Reshaping a minibinder against a cyanobacterial integrase

We begin with a 63-residue minibinder that lays two helices against an integrase family protein from Cyanophyceae. Nothing here has been tested at the bench: the structures and all effects on binding are computed.

The target: MTKHLTETSPVEITLKQASERLLEMWLDGHSPHTVDSYRRSARRFLDFVNKPLHLVTLADLQLWRASLTHLAPSSQGTAMAAIKSLLSFGHQIGVLPTNVGIALKSPKVKDTLNERILNEEEVMTMIANEPDERNRVLLRLLYAGGLRVSELCALKWKDLKSRNQSGQVTVFGKGGKTRTVLLPSGVWQELCQIRGKSRGADPVFPSRMGGGHLDRTQVYRIVKAAASRAGIEGNVSPHWLRHAHASHSLDRGAPLHLVQATLGHSSVATTERYLHARPNDSSAMYLPE

The starting binder: NKEKLKILDEIFKAGSRFFDGLLIYLDEYLDSEEAEEMEEIVDDLFLDFLFAIHEKKKEVEKE

Predicted complex (target, then binder):
Amino acid sequence: MTKHLTETSPVEITLKQASERLLEMWLDGHSPHTVDSYRRSARRFLDFVNKPLHLVTLADLQLWRASLTHLAPSSQGTAMAAIKSLLSFGHQIGVLPTNVGIALKSPKVKDTLNERILNEEEVMTMIANEPDERNRVLLRLLYAGGLRVSELCALKWKDLKSRNQSGQVTVFGKGGKTRTVLLPSGVWQELCQIRGKSRGADPVFPSRMGGGHLDRTQVYRIVKAAASRAGIEGNVSPHWLRHAHASHSLDRGAPLHLVQATLGHSSVATTERYLHARPNDSSAMYLPE
Amino acid sequence: NKEKLKILDEIFKAGSRFFDGLLIYLDEYLDSEEAEEMEEIVDDLFLDFLFAIHEKKKEVEKE
């Protein structure tokens, strides 16, 4: 016959203290954000099951998982990962006799949220749906030029030159290296439309709050908003557009060395120091307009 | 061989998730010149990975 314990018996207090010690050991060495997230999930979980951790059953876990269905899928996944991690740790150090969390299925995160290069249609939809003329050109340069965010932010009008009915941009990369990217005529024409009275020393993408160019955070916000308007799921960032340039241009037959040169990328293993005096092609010319 | 190309595509998908996760984490937890520097390093490593997969797929296609 199981004895009924009072709410505040010494055994119950000791079990709460043991759970808190397990949490502290489990969270040691994680980043502060992970610690905060995991601790919140664990405390909500422990309150939900309302029993010592070593008595938690698979049925308890299934009821708890069902209680999460009101959360976004990524939040459900984060909560599930935290609890599975806690149970695995407790089993690993011998505090829990079994790891009941192994049998608990996690909700699947959609592949489009975590894993992919934007396809050409998605990129073009982001650009087409961007209502702001300046921001539309920003998206085109990230994609067609393959620029890093820092290079885009630092771009000045003197770095742009016409080239027949198209243009070129000189990009000043890290380590004092420069490269020239040829721009398709459509991209160049949109660039010309936004210049107005800007002088050569003026930034191509000025801050609307005054004083200098857009900062990195503002570029990230512009890209995320454009992806959201296009119905693209995931935490889309400027890196996705640069990665799309690489993938799409290679798929369309651009030579690898041309893609590397356009992106300003050199492998650690590369021993070549060949520099073109002036480029006569770029992987940007392989992309859709 | 079609099976090898499919495996390489799955490897690329897995790597893309990993590198994208690193970039997101750096963006959330570092907010300075260090974050920008680390993101460029991670981005360059991803490009090396992308190019390696592309080159391997070309080798398989020649078989």

The binder's first helix rests F12 on target I117 and L23 on target H239. Its second helix offers the acids D43 and D44 to the target's basic patch around R148 and R242, then sets L47 and F51 on a largely hydrophobic surface. Each candidate is made from the best design so far, the parent. Substitutions are always in the binder, and the partners they touch belong to the target.

1. We start with D9Q/E36F. D9, in the first helix, has no steady partner, while E36, in the second, lies against R216. The pair is predicted to be helpful and becomes the parent. Q9 only grazes E115, but F36 spreads across V149, S150 and R216. The added nonpolar contact may outweigh two lost salt bridges to R216, though neither substitution is tested alone.

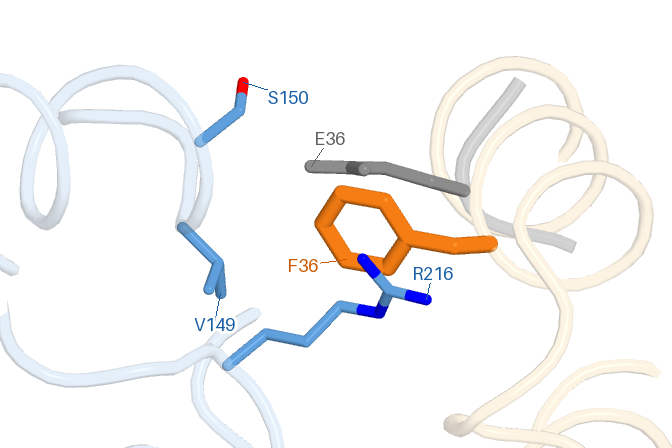
E36F beside target V149, S150 and R216, with the old side chain gray, the new one orange and target residues blue. In every panel, a dashed line is a polar contact in that particular model; only those that persist from model to model count as bonds in the text.

2. Next is E40Y/F51W, both in the second helix. E40 hydrogen-bonds to S150, and F51 nestles among A246, L250, L256, V259, Q260 and H265. This is predicted to be very harmful, so the parent stays. No reliable pose emerges, and we can only suspect that one or both larger side chains fail to fit.

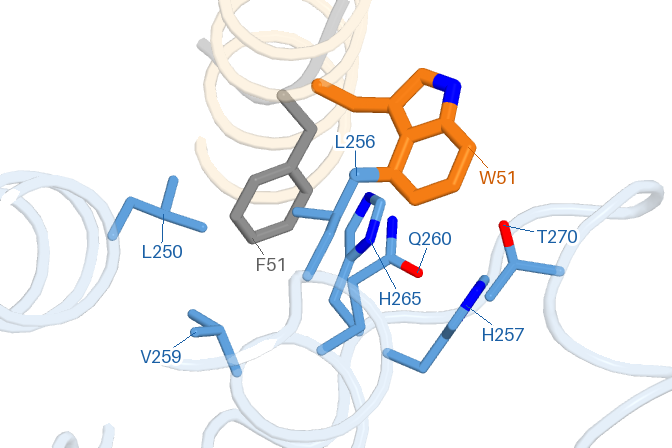
F51W among target residues including L250, L256, V259 and Q260.

3. F36R/D44E changes the ring lying on V149, S150 and R216, and an acid paired with R148, K174 and R242. The candidate is predicted to be harmful and is dropped. R36 lies on Y220 instead, while E44 keeps both arginines and hydrogen-bonds to H265. Trading the ring for a positive charge near target R216 is a plausible cost.

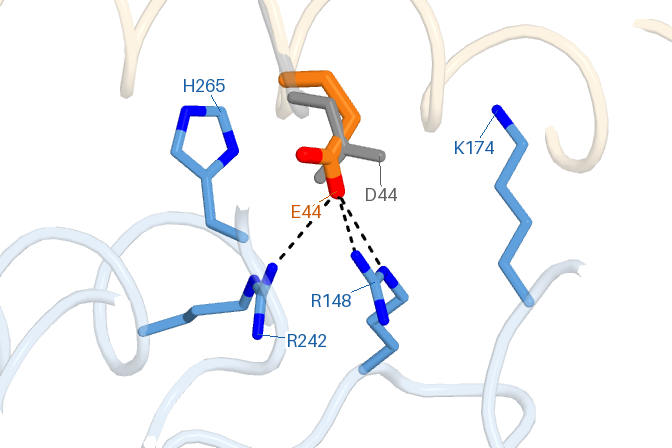
D44E with target R148, K174, R242 and H265.

4. Now take L23F/D48S. L23 just brushes R116 and H239, and D48, in the second helix, hydrogen-bonds to H265. Together these are predicted to be helpful, and we carry both forward. F23 reaches R116, H239 and H243, while S48 keeps the hydrogen bond without a charge. The ring probably fills space that leucine leaves open, although the serine may contribute too.

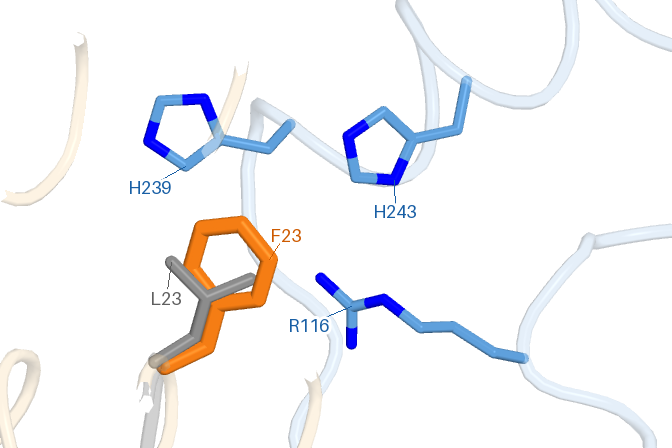
L23F near target R116, H239 and H243, with the old binder laid onto the new pose.

5. In S16G/L30P, the first-helix serine lightly touches R116, while L30, in the connecting loop, leans on Y220 and hydrogen-bonds to R216 through its backbone. Predicted to be harmful, this candidate is set aside. G16 still skims R116, but P30 has no lasting contact. Proline may distort the loop, and glycine may loosen the helix.

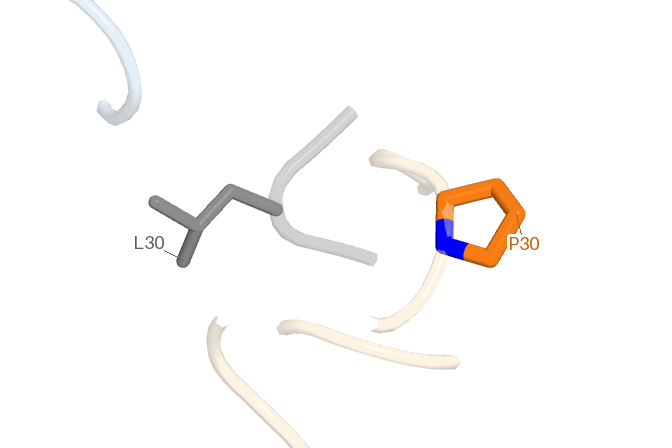
L30P, with the old binder laid onto the new pose and no target residue close enough to draw.

6. D20N/H54F alters both helices. D20 touches L113 and forms a salt bridge with R116, and H54 rests on L250. The change is predicted to be harmless but brings no real gain, so we keep the parent. N20 hydrogen-bonds to the backbone of L113, and F54 stays on L250. One polar contact seems to stand in for another.

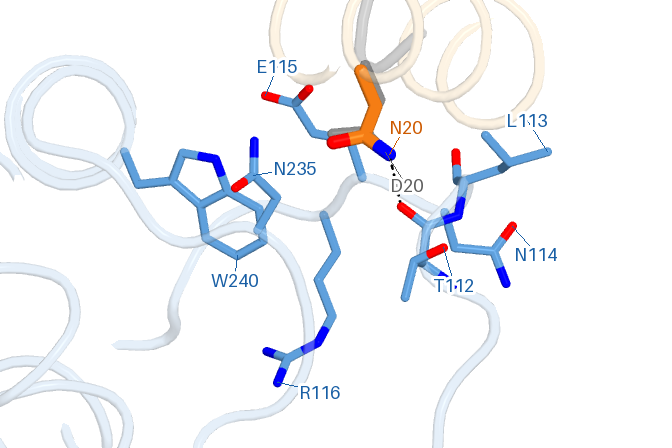
D20N amid target residues including L113, R116, N235 and W240.

7. Consider D31E/D43I. D31, in the loop, scarcely reaches R216 and T217, whereas D43 lies on H239, pairs with R242 and hydrogen-bonds to H243. The combination is predicted to be severely harmful and is discarded. The binder cannot be placed with confidence. Isoleucine can make neither of D43's polar interactions, which makes it the likelier cause.

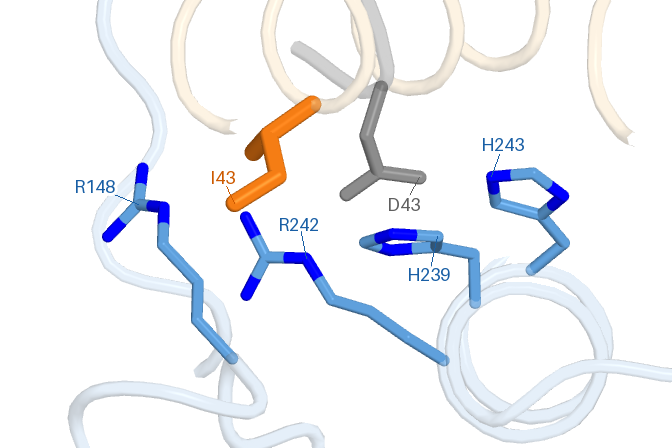
D43I near target R148, H239, R242 and H243, with the variant laid onto the parent's pose.

8. D27Q/D44E revisits position 44. D27, in the first helix, touches Y220 and hydrogen-bonds to N235. D44 pairs with R148 and R242, and its backbone bonds to H265. This candidate is predicted to be helpful and takes over as parent. Q27 keeps the same partners, while E44 holds both arginines and bonds to H265 through its side chain. Elsewhere, binder Q9 gains a hold on T112. Glutamate's extra reach may suit this site, which would point to F36R as the trouble in candidate 3.

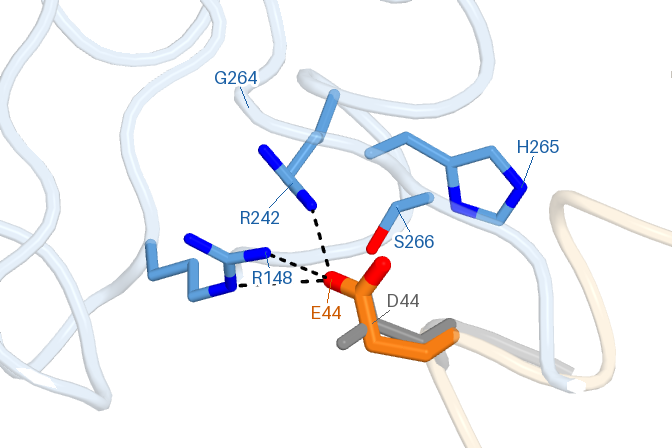
D44E surrounded by target R148, R242, G264, H265 and S266.

9. With F12E/E40D, we change a ring that covers L113, R116 and I117, and an acid that bonds to S150 and pairs with K174. The result is predicted to be strongly harmful, and the parent stands. The pose shifts, E12 finds no stable partner, and D40 hardly reaches K174. Both the lost hydrophobic cover and the shortened acid could be responsible.

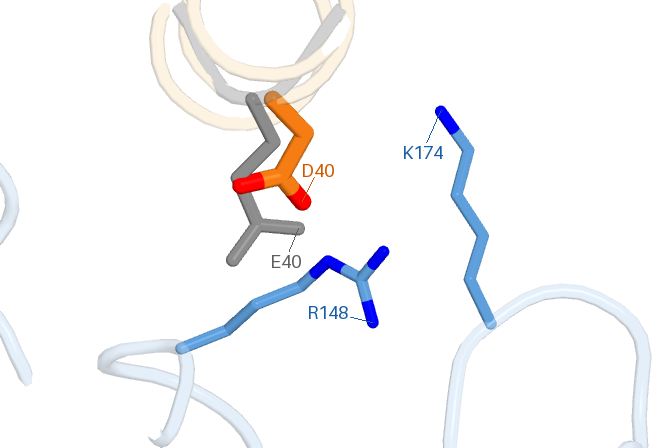
E40D near target R148 and K174, with the old binder laid onto the new pose.

10. D43A/F46P sits in the middle of the second helix, where D43 engages H239, R242 and H243, and F46 leans on H243. We reject the pair, which is predicted to be very harmful. A43 still touches H239 and bonds to H243 through its backbone, and P46 still meets H243, but position 43's salt bridge is gone. Proline probably adds strain, since it cannot donate a helical hydrogen bond.

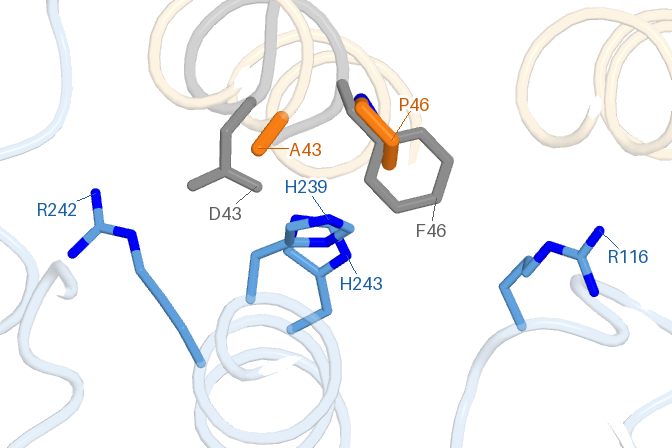
D43A/F46P with target R116, H239, R242 and H243.

11. F46V/L47H replaces neighbors that both contact H243, with L47 also reaching L263. It is predicted to be highly harmful and goes no further. There is no dependable pose to inspect. Valine is smaller and less suited to a helix, and histidine brings polarity to a hydrophobic contact, so either could matter.

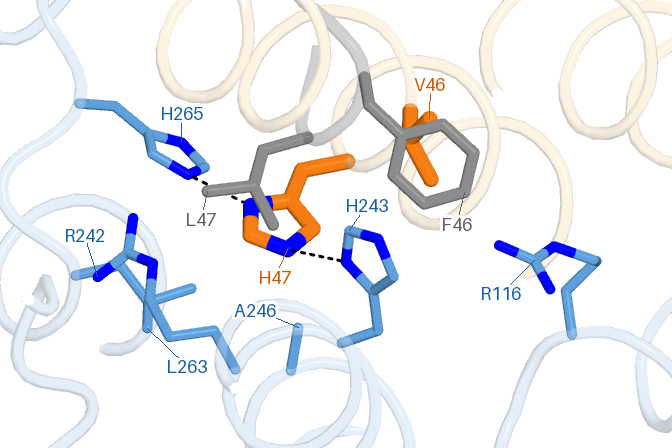
F46V/L47H facing target residues including H243, A246, L263 and H265.

12. Then comes E44R/F51I. E44 holds R148, R242 and H265, while F51 fills the patch around L250, L256 and V259. These substitutions are predicted to be very harmful, and neither is kept. R44 loses both salt bridges and merely grazes H265, and I51 touches only L256 and Q260. Charge repulsion and an underfilled patch are both likely costs.

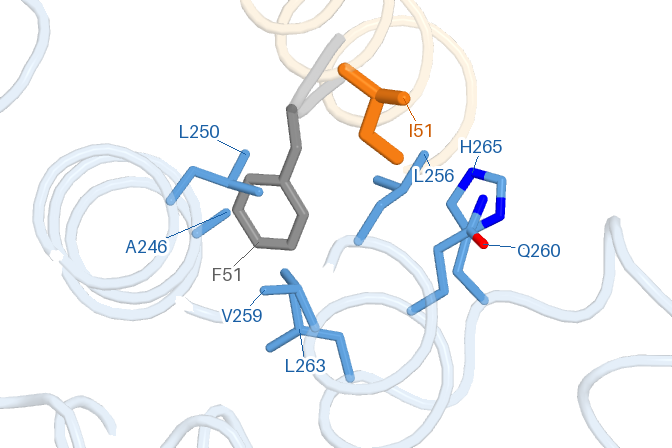
F51I against target A246, L250, L256, V259, Q260, L263 and H265.

13. F23I/F46I exchanges two rings, F23 on H239 and F46 on H243. The exchange is predicted to be harmful, leaving the parent in place. I46 still meets H243, but I23 has little contact with H239, and hydrogen bonds to T112, N235 and R216 disappear elsewhere. Flat rings may fit these histidines better than branched side chains do.

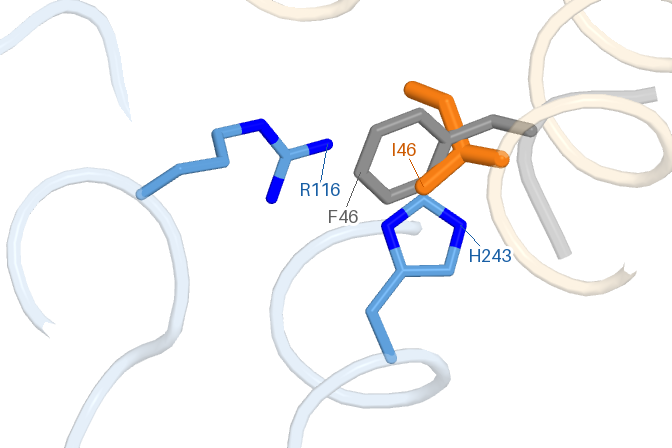
F46I beside target R116 and H243.

14. D31S/E44D shortens a loop residue that skims R216 and T217, and the acid that engages R148, R242 and H265. This is predicted to be harmful, so the parent remains. S31 has no steady contact. D44 keeps both arginines, adds K174 and bonds to H265 through its backbone, but the pose shifts and binder F23 leaves H239. With candidate 8, this suggests that glutamate seats the binder better, though neither comparison isolates it.

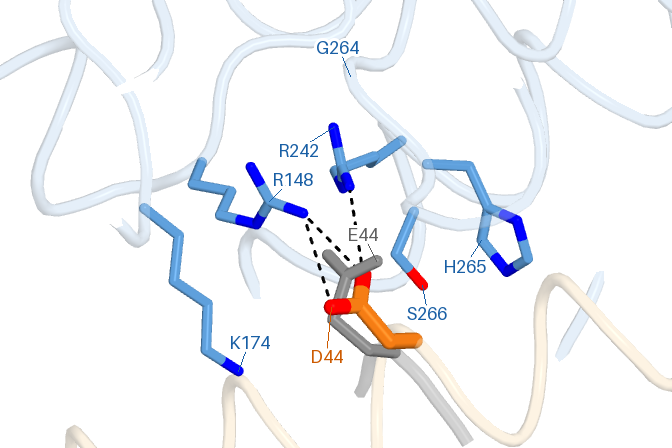
E44D with target residues including R148, K174, R242 and H265.

The best design is therefore candidate 8, which carries D9Q/L23F/D27Q/E36F/D44E/D48S. It is predicted to be far better than the start, with a confidently modelled interface.

Its sequence: NKEKLKILQEIFKAGSRFFDGLFIYLQEYLDSEEAFEMEEIVDELFLSFLFAIHEKKKEVEKE

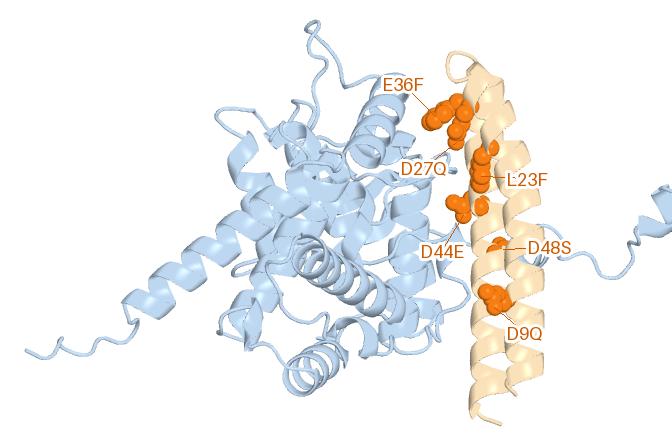
The whole final complex, with the target pale blue, the binder pale orange and side chains that differ from the start as orange spheres.

So what does this target want? Our reading rests on paired substitutions, but the predictions favor an acidic center on the binder's second helix: E40 for target S150 and K174, D43 for R242 and H243, and E44 for R148, R242 and H265. Around it they favor hydrophobic side chains: binder F12 on target L113 and I117, F23 and F46 on H239 and H243, F36 on V149 and R216, L47 on L263, and F51 in the patch around L256. Binder positions 20 and 54 appear more tolerant. The predictions argue against removing, shortening or reversing the central acids, swapping the phenylalanines for charged, branched or bulkier residues, and putting proline in the loop or the second helix.